The target was a DUF1801 domain-containing protein from Verrucomicrobiaceae, possibly a single domain of it: MNKQPAPETMDEYLAQLSPGIREILETVRLIVKEEIPEATETIGYQMPAFKVERIFFYFAAFKKHLGIYPPVNGDDSLLKDLAPYLGPKNNLKFPFSQPIPYELIRRVVRTLAKQYAKR

The starting design was an 81-residue minibinder: QPAETLIIAQTLLIKILSEAKDQPEEDRDFLGLVVQDIAEDFEEELAEKIRKAGKELDKMTKEEIIELAKEFIEIFRRLQQ

The two are predicted to dock like this:
Amino acid sequence: MNKQPAPETMDEYLAQLSPGIREILETVRLIVKEEIPEATETIGYQMPAFKVERIFFYFAAFKKHLGIYPPVNGDDSLLKDLAPYLGPKNNLKFPFSQPIPYELIRRVVRTLAKQYAKR
Amino acid sequence: QPAETLIIAQTLLIKILSEAKDQPEEDRDFLGLVVQDIAEDFEEELAEKIRKAGKELDKMTKEEIIELAKEFIEIFRRLQQ
């Protein structure tokens, strides 16, 4: 059985990704640092994440999409703009086959930080 | 799909299930969303089974999650033969 060590840092996680996918997730990483400078990088549930007092933002690369968690709730304007990227339970899926909407993701980062980072 | 990528997805699924059994129901719902996204990395028949597991994760007991993880471990062991 081939065993790969679980990444313990965001750098280790991102190093496992193909160059194009890594560039995308590195851009998301930068966006979070820009919007929430006090956030620290961590790994939660085997995924790269950011926290202040609590983890408020998880992101991961799947075969064909970037996933972001937790779902956005309670922001109807943002949810309307997110509609093309919402799965059945408002899970956020950004296909790699399309341009990644980084400014929309920036809004997600701000909203999730407001809702979860200190609560 | 490269064999290394599939092994990473299998490992992630098992780790998520192992952690979920000890989490409150609220976190299991969120982890169920992660499980549904992992399904994308698998063939359709297995992907459907994984998605169903993800949709039901927040309603499972600890023992049910343990049995589910054992079932997937055995499935993955067979696929590597």

The site combined target strand residues, including Met47, Tyr58, His65, Tyr69 and Lys93, with loop residues such as Tyr45, Gln46, Phe62, Lys63 and Lys89. Binder helix 2 lay across this largely aromatic and basic surface, while helix 1 mainly met target Tyr45 and Gln46. All structures and binding effects described here were computed rather than measured. Each mutant was made from, and compared with, the best design up to that point, termed the parent.

## Mutant 1: p.Asp37Gly

The helix 2 mutation p.Asp37Gly was a large loss for predicted binding. Binder Asp37 had formed a salt bridge with target Lys93, hydrogen-bonded to His65 and Tyr69, and rested against Phe62 and His65. The mutant could not be placed reliably on the target. Removing this polar network was the likely cause, although glycine may also have loosened the helix. The starting design remained the parent.

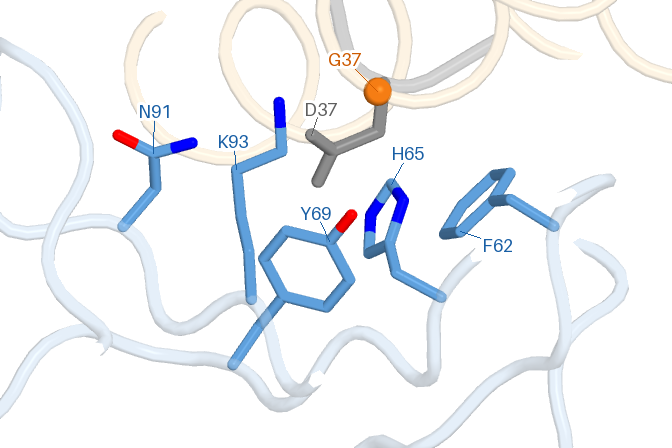
Binder p.Asp37Gly overlaid on the parent's pose, old side chain in gray and new residue in orange, with target Phe62, His65, Tyr69, Asn91 and Lys93 in blue. These views use one predicted model apiece and draw its polar contacts as dashes; the text goes by what most predictions agree on, which may be fewer bonds.

## Mutant 2: p.Ile73Lys

Judged against the parent, p.Ile73Lys conferred essentially no change in modelled binding and was not kept. Neither residue at this helix 4 position made a persistent target contact, which probably explained why a charge could replace a hydrophobic side chain.

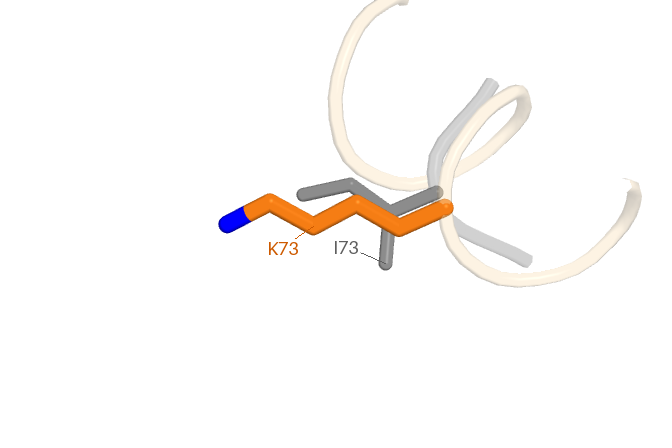
Binder p.Ile73Lys, with no target residue near enough to be drawn.

## Mutant 3: p.Leu31Glu

With p.Leu31Glu applied in helix 2, predicted binding was greatly reduced, and the mutation was discarded. Binder Leu31 had lain against target Tyr45, whereas the mutant had no dependable bound arrangement. A carboxylate is costly to withdraw from water and was presumably a poor substitute for leucine beside the aromatic ring.

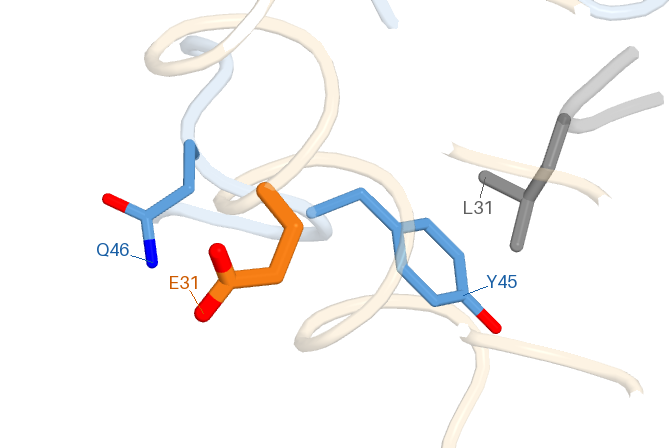
Binder p.Leu31Glu overlaid on the parent's pose, with target Tyr45 and Gln46.

## Mutant 4: p.Phe30Glu

In the predictions, p.Phe30Glu was a severe loss for binding and was rejected. From binder helix 2, Phe30 had nestled among target Tyr45, Tyr58 and Tyr69. With glutamate, the binder's placement became uncertain, suggesting that this tyrosine cluster needed a nonpolar occupant.

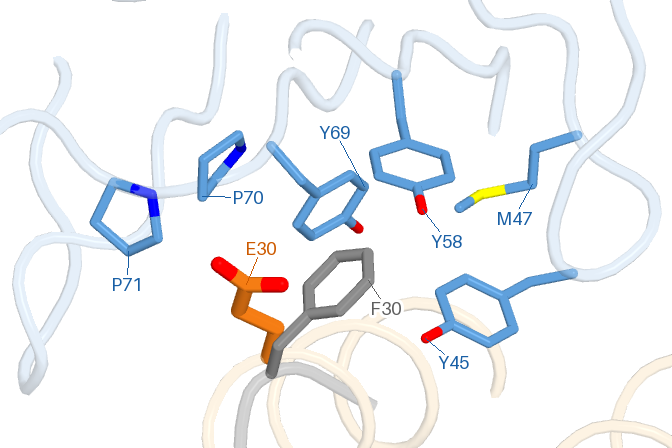
Binder p.Phe30Glu with target Tyr45, Met47, Tyr58, Tyr69, Pro70 and Pro71.

## Mutant 5: p.Asp41Glu

Relative to the parent, p.Asp41Glu in helix 2 made no appreciable difference to computed binding and was not adopted. Both acids touched target Lys63 and hydrogen-bonded to its backbone, so either length appeared adequate. Neighbouring binder Glu40 lost its packing against target His65 and its hydrogen bond to that residue's backbone, without evident net cost.

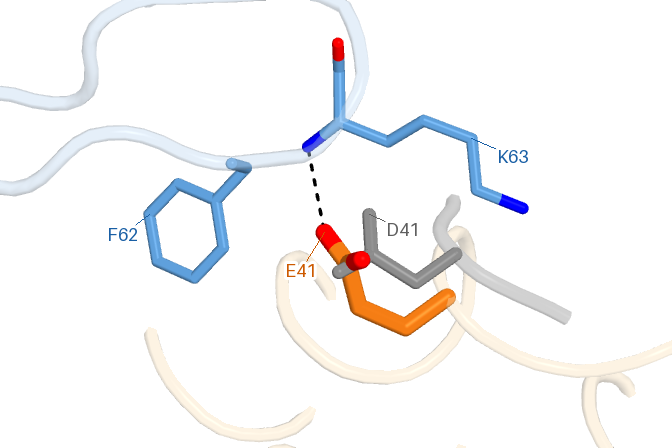
Binder p.Asp41Glu with target Phe62 and Lys63.

## Mutant 6: p.Asp27Glu

With p.Asp27Glu in place, predicted binding was enhanced. Binder Asp27, in helix 2, had only grazed target Tyr45, whereas Glu27 hydrogen-bonded to it. The extra methylene probably brought the carboxylate within reach of the tyrosine. Although binder Asp41 ceased to pack against target Lys63, this mutant became the parent.

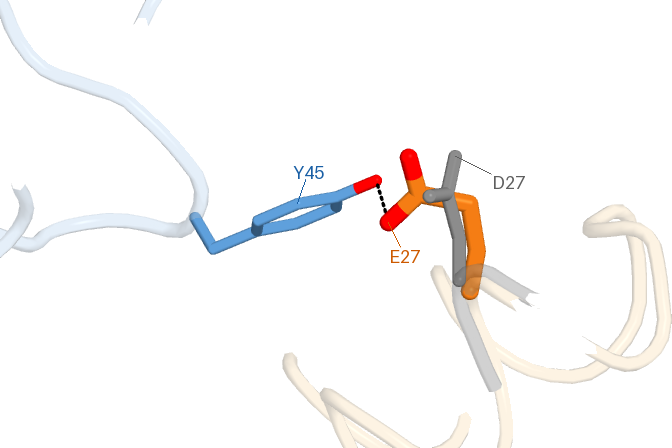
Binder p.Asp27Glu with target Tyr45.

## Mutant 7: p.Phe30Met

As modelled, p.Phe30Met was a gain for binding and was carried forward. Binder Met30 preserved the contacts with target Tyr45, Tyr58 and Tyr69 and also reached Pro70. Binder Gln23, in a loop, regained a hydrogen bond to target Tyr45 seen in the starting design. Being nonpolar yet flexible, methionine may have fitted the cluster better than a rigid ring.

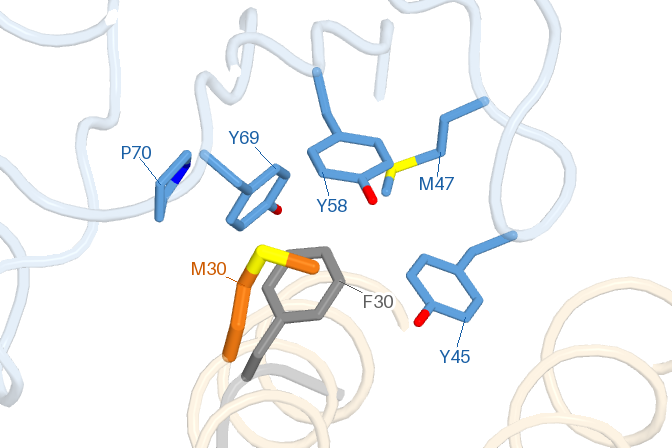
Binder p.Phe30Met with target Tyr45, Met47, Tyr58, Tyr69 and Pro70.

## Mutant 8: p.Glu27Phe

Compared with the parent, p.Glu27Phe conferred sharply diminished binding in the predictions. Binder Glu27 had both leaned on and hydrogen-bonded to target Tyr45, but Phe27 found no lasting partner, and binder Gln23 also lost its bond to that tyrosine. The position seemed to require a hydrogen-bonding group of sufficient reach, so glutamate was retained.

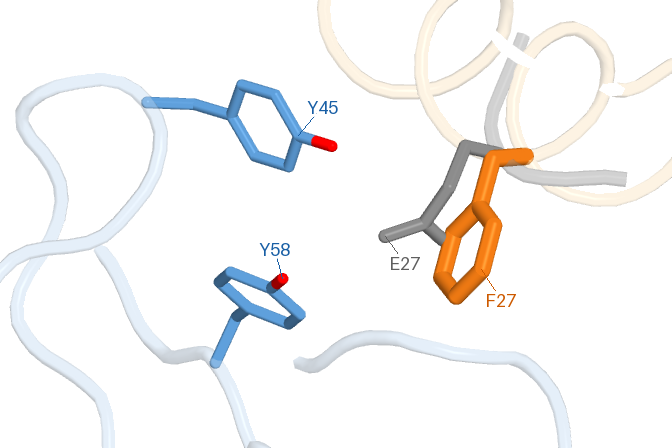
Binder p.Glu27Phe with target Tyr45 and Tyr58.

## Mutant 9: p.Leu31Trp

With p.Leu31Trp introduced, modelled binding was reduced, and leucine was kept. Binder Trp31 retained the contact with target Tyr45 and added Met47 and Tyr58, while binder Ile8 met target Gln16. However, binder Glu27 and Met30 both lost their hold on target Tyr45, including the glutamate's hydrogen bond. The bulky indole apparently gained its contacts at the expense of more valuable ones.

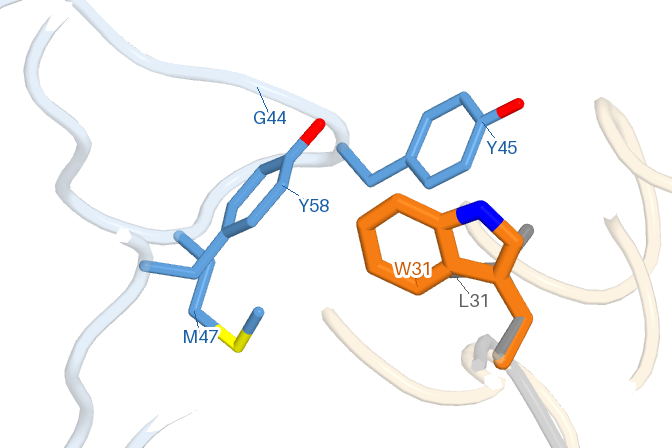
Binder p.Leu31Trp with target Gly44, Tyr45, Met47 and Tyr58.

## Mutant 10: p.Leu12Phe

The helix 1 mutation p.Leu12Phe represented a gain for predicted binding. Binder Leu12 had contacted only target Gln46, whereas Phe12 extended to Met47 and Phe62 as well. The larger ring probably covered available nonpolar surface, and no contacts were lost elsewhere. It joined Glu27 and Met30 in the parent.

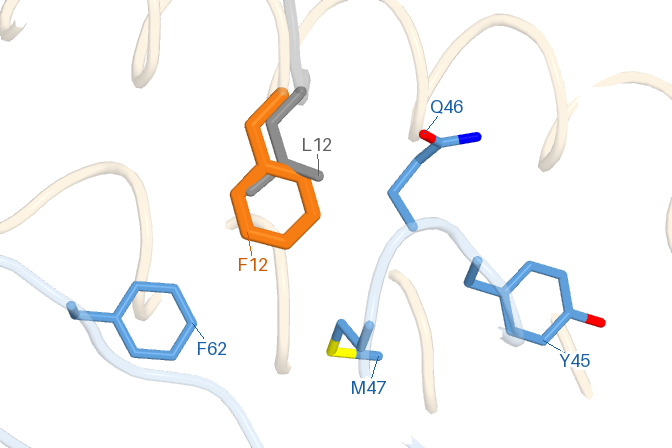
Binder p.Leu12Phe with target Tyr45, Gln46, Met47 and Phe62.

## Mutant 11: p.Ala3Ser

Judged against the parent, p.Ala3Ser conferred much weaker computed binding and was dropped. Binder Ala3, early in helix 1, had no consistent target contact, yet the mutant could not be positioned with confidence. The contacts did not explain this result.

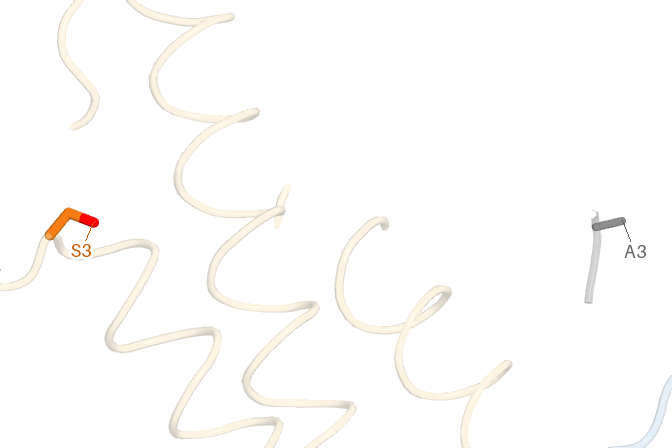
Binder p.Ala3Ser overlaid on the parent's pose, with no target residue near enough to be drawn.

## Mutant 12: p.Asp41Glu

With p.Asp41Glu applied to the updated parent, predicted binding was maintained. Binder Glu41 kept the packing and backbone hydrogen bond at target Lys63 and additionally touched Phe62. This extra contact brought no discernible benefit, and aspartate stayed.

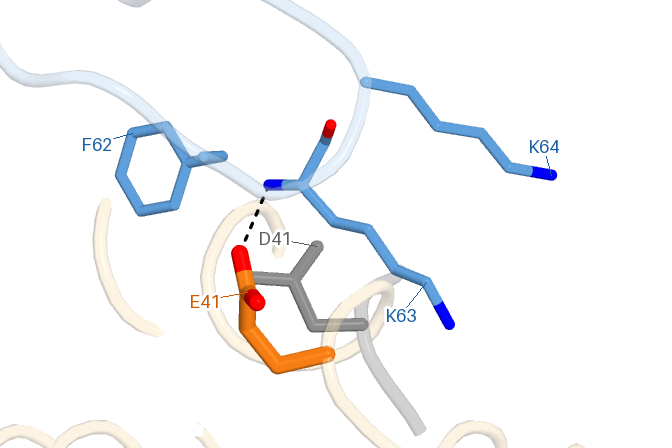
Binder p.Asp41Glu with target Phe62, Lys63 and Lys64.

## Mutant 13: p.Lys15Leu

By prediction, p.Lys15Leu in helix 1 was a major loss for binding and was rejected. Binder Lys15 had rested on target Gln46. Leu15 touched Tyr45 too, but the binder shifted, its Glu4 hydrogen-bonding to target Ser18 and its Ile7 meeting target Gln16. Binder Phe12 meanwhile parted from target Gln46, Met47 and Phe62, which probably outweighed the new contacts.

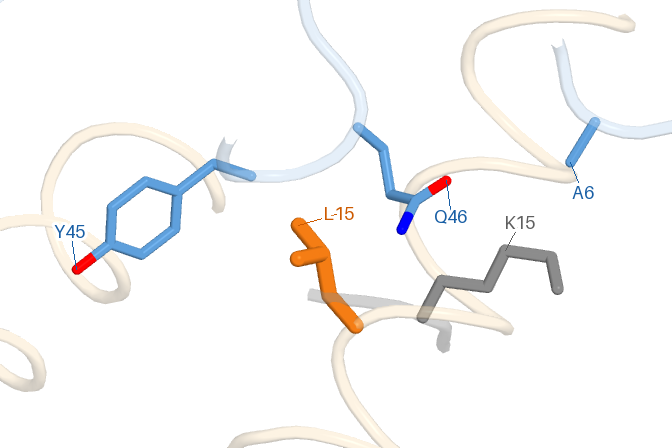
Binder p.Lys15Leu with target Ala6, Tyr45 and Gln46.

## Mutant 14: p.Glu4Pro

Set against the parent, p.Glu4Pro conferred no clear change in modelled binding and was not retained. Binder Glu4 had no stable target partner in this parent, while Pro4 touched target Phe62. Proline is often tolerated in the first turn of a helix, which may have made it harmless here in helix 1.

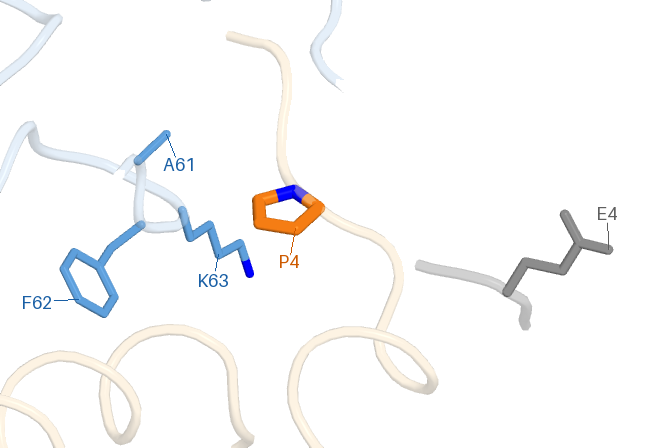
Binder p.Glu4Pro, with the parent overlaid on the mutant's pose, beside target Ala61, Phe62 and Lys63.

## Mutant 15: p.Leu31Lys

With p.Leu31Lys present, predicted binding fell steeply, and the parent was unchanged. Replacing the binder leucine that adjoined target Tyr45 again left no reliable bound arrangement. Since both charges had fared very poorly and tryptophan poorly, the position appeared to need a nonpolar side chain of moderate size.

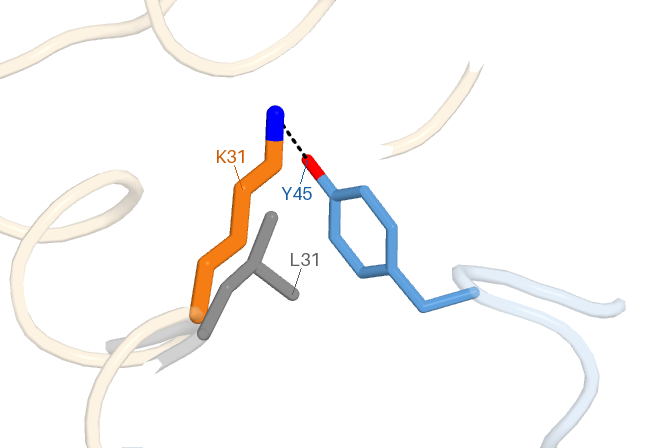
Binder p.Leu31Lys with target Tyr45.

## Mutant 16: p.Ile16Val

The helix 1 mutation p.Ile16Val was effectively neutral for computed binding and was not kept. Binder Ile16 had sat against target Tyr45, which the shorter valine only brushed. This particular contact therefore seemed to contribute little.

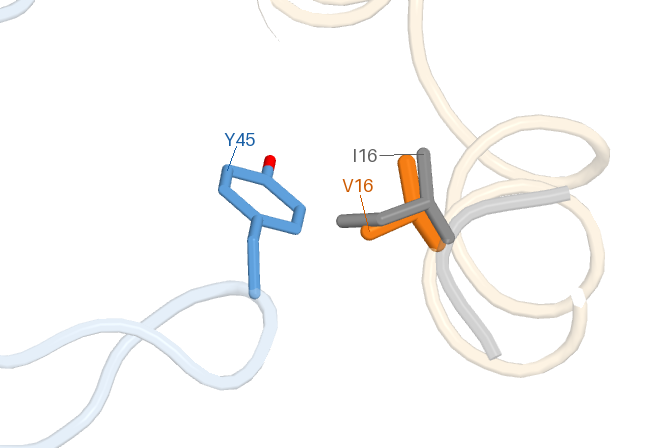
Binder p.Ile16Val with target Tyr45.

## Mutant 17: p.Met30Phe

Relative to the parent, the reversion p.Met30Phe conferred diminished predicted binding. Binder Phe30 still met target Tyr45, Tyr58 and Tyr69, but not Pro70. Binder Gln23 lost its packing and hydrogen bond with target Tyr45, and binder Leu33 separated from target Tyr69. Methionine was retained, and the result supported the inference that it better accommodated the surrounding contacts.

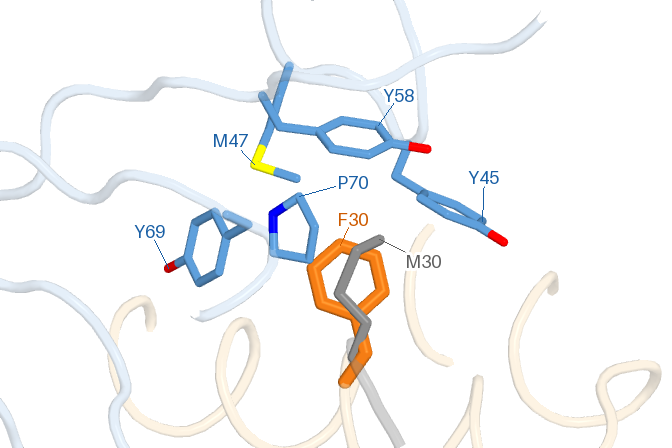
Binder p.Met30Phe with target Tyr45, Met47, Tyr58, Tyr69 and Pro70.

## Mutant 18: p.Leu33Met

With p.Leu33Met applied in helix 2, modelled binding was about the same, and leucine remained. Both side chains lay against target Tyr69, Pro71, Lys89 and Asn91, suggesting that this patch accepted either of these similarly sized nonpolar residues.

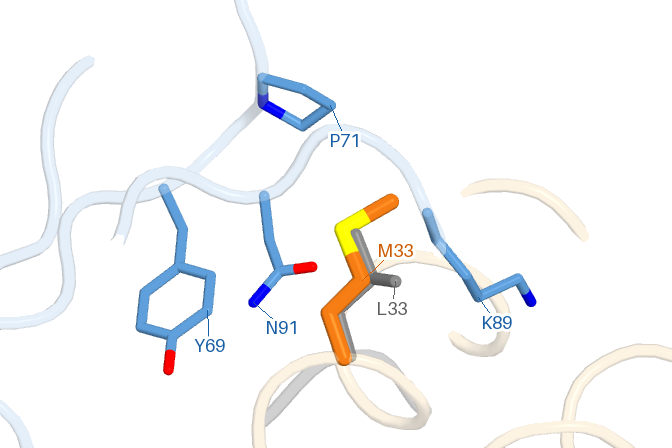
Binder p.Leu33Met with target Tyr69, Pro71, Lys89 and Asn91.

## Mutant 19: p.Gln36Asn

In the predictions, p.Gln36Asn was of little consequence for binding and was not adopted. Binder Gln36, in helix 2, had made only glancing contact with target Lys89, so the shorter asparagine probably gave up little in losing it.

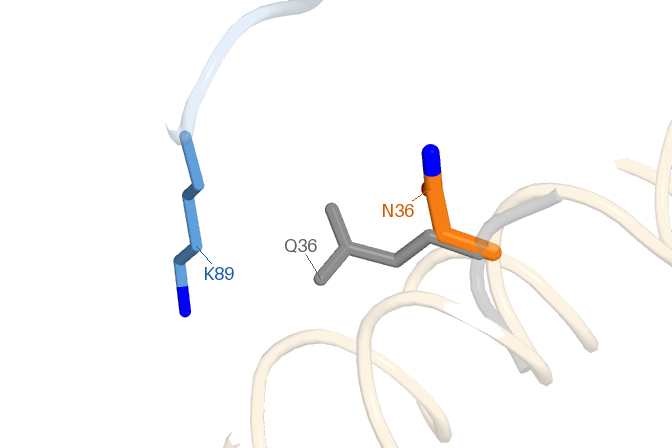
Binder p.Gln36Asn with target Lys89.

## The final design and the target's preferences

The best design carried p.Leu12Phe, p.Asp27Glu and p.Phe30Met. Its interface was modelled with confidence, and it was predicted to bind far better than the starting design.

Its sequence was: QPAETLIIAQTFLIKILSEAKDQPEEERDMLGLVVQDIAEDFEEELAEKIRKAGKELDKMTKEEIIELAKEFIEIFRRLQQ

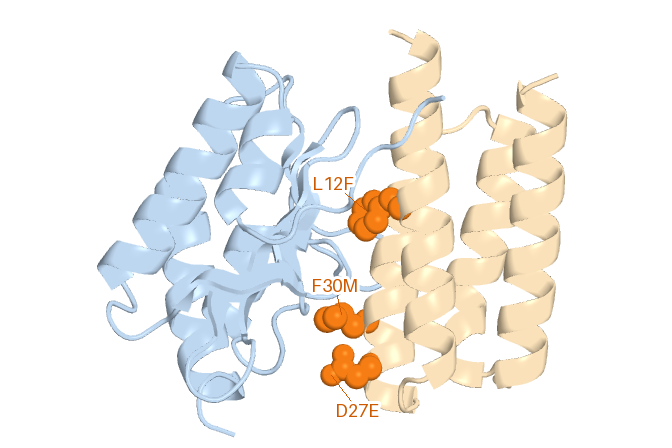
The final complex, with the target in pale blue, the binder in pale orange and side chains differing from the start as orange spheres.

The predictions favored a binder that surrounded target Tyr45 with both nonpolar and hydrogen-bonding groups. On binder helix 2, this meant a flexible methionine at position 30 within the tyrosine cluster, a medium-sized leucine at 31, and a glutamate at 27 long enough to reach the tyrosine. Further along, binder Asp37 appeared to anchor a polar network, finally involving target Tyr69, Asn91 and Lys93, although only glycine was tried in its place. On helix 1, the predictions preferred phenylalanine at 12, spanning target Gln46, Met47 and Phe62, and lysine over leucine at 15.

The changes tried at binder positions 4, 16, 33, 36, 41 and 73 made little predicted difference. The predictions argued against charge at 31, an acid at 30, phenylalanine at 27, glycine at 37 and, for unexplained reasons, serine at 3. They also disfavored side chains such as binder Trp31 and Leu15, whose added contacts came with the loss of their neighbours' interactions with the target.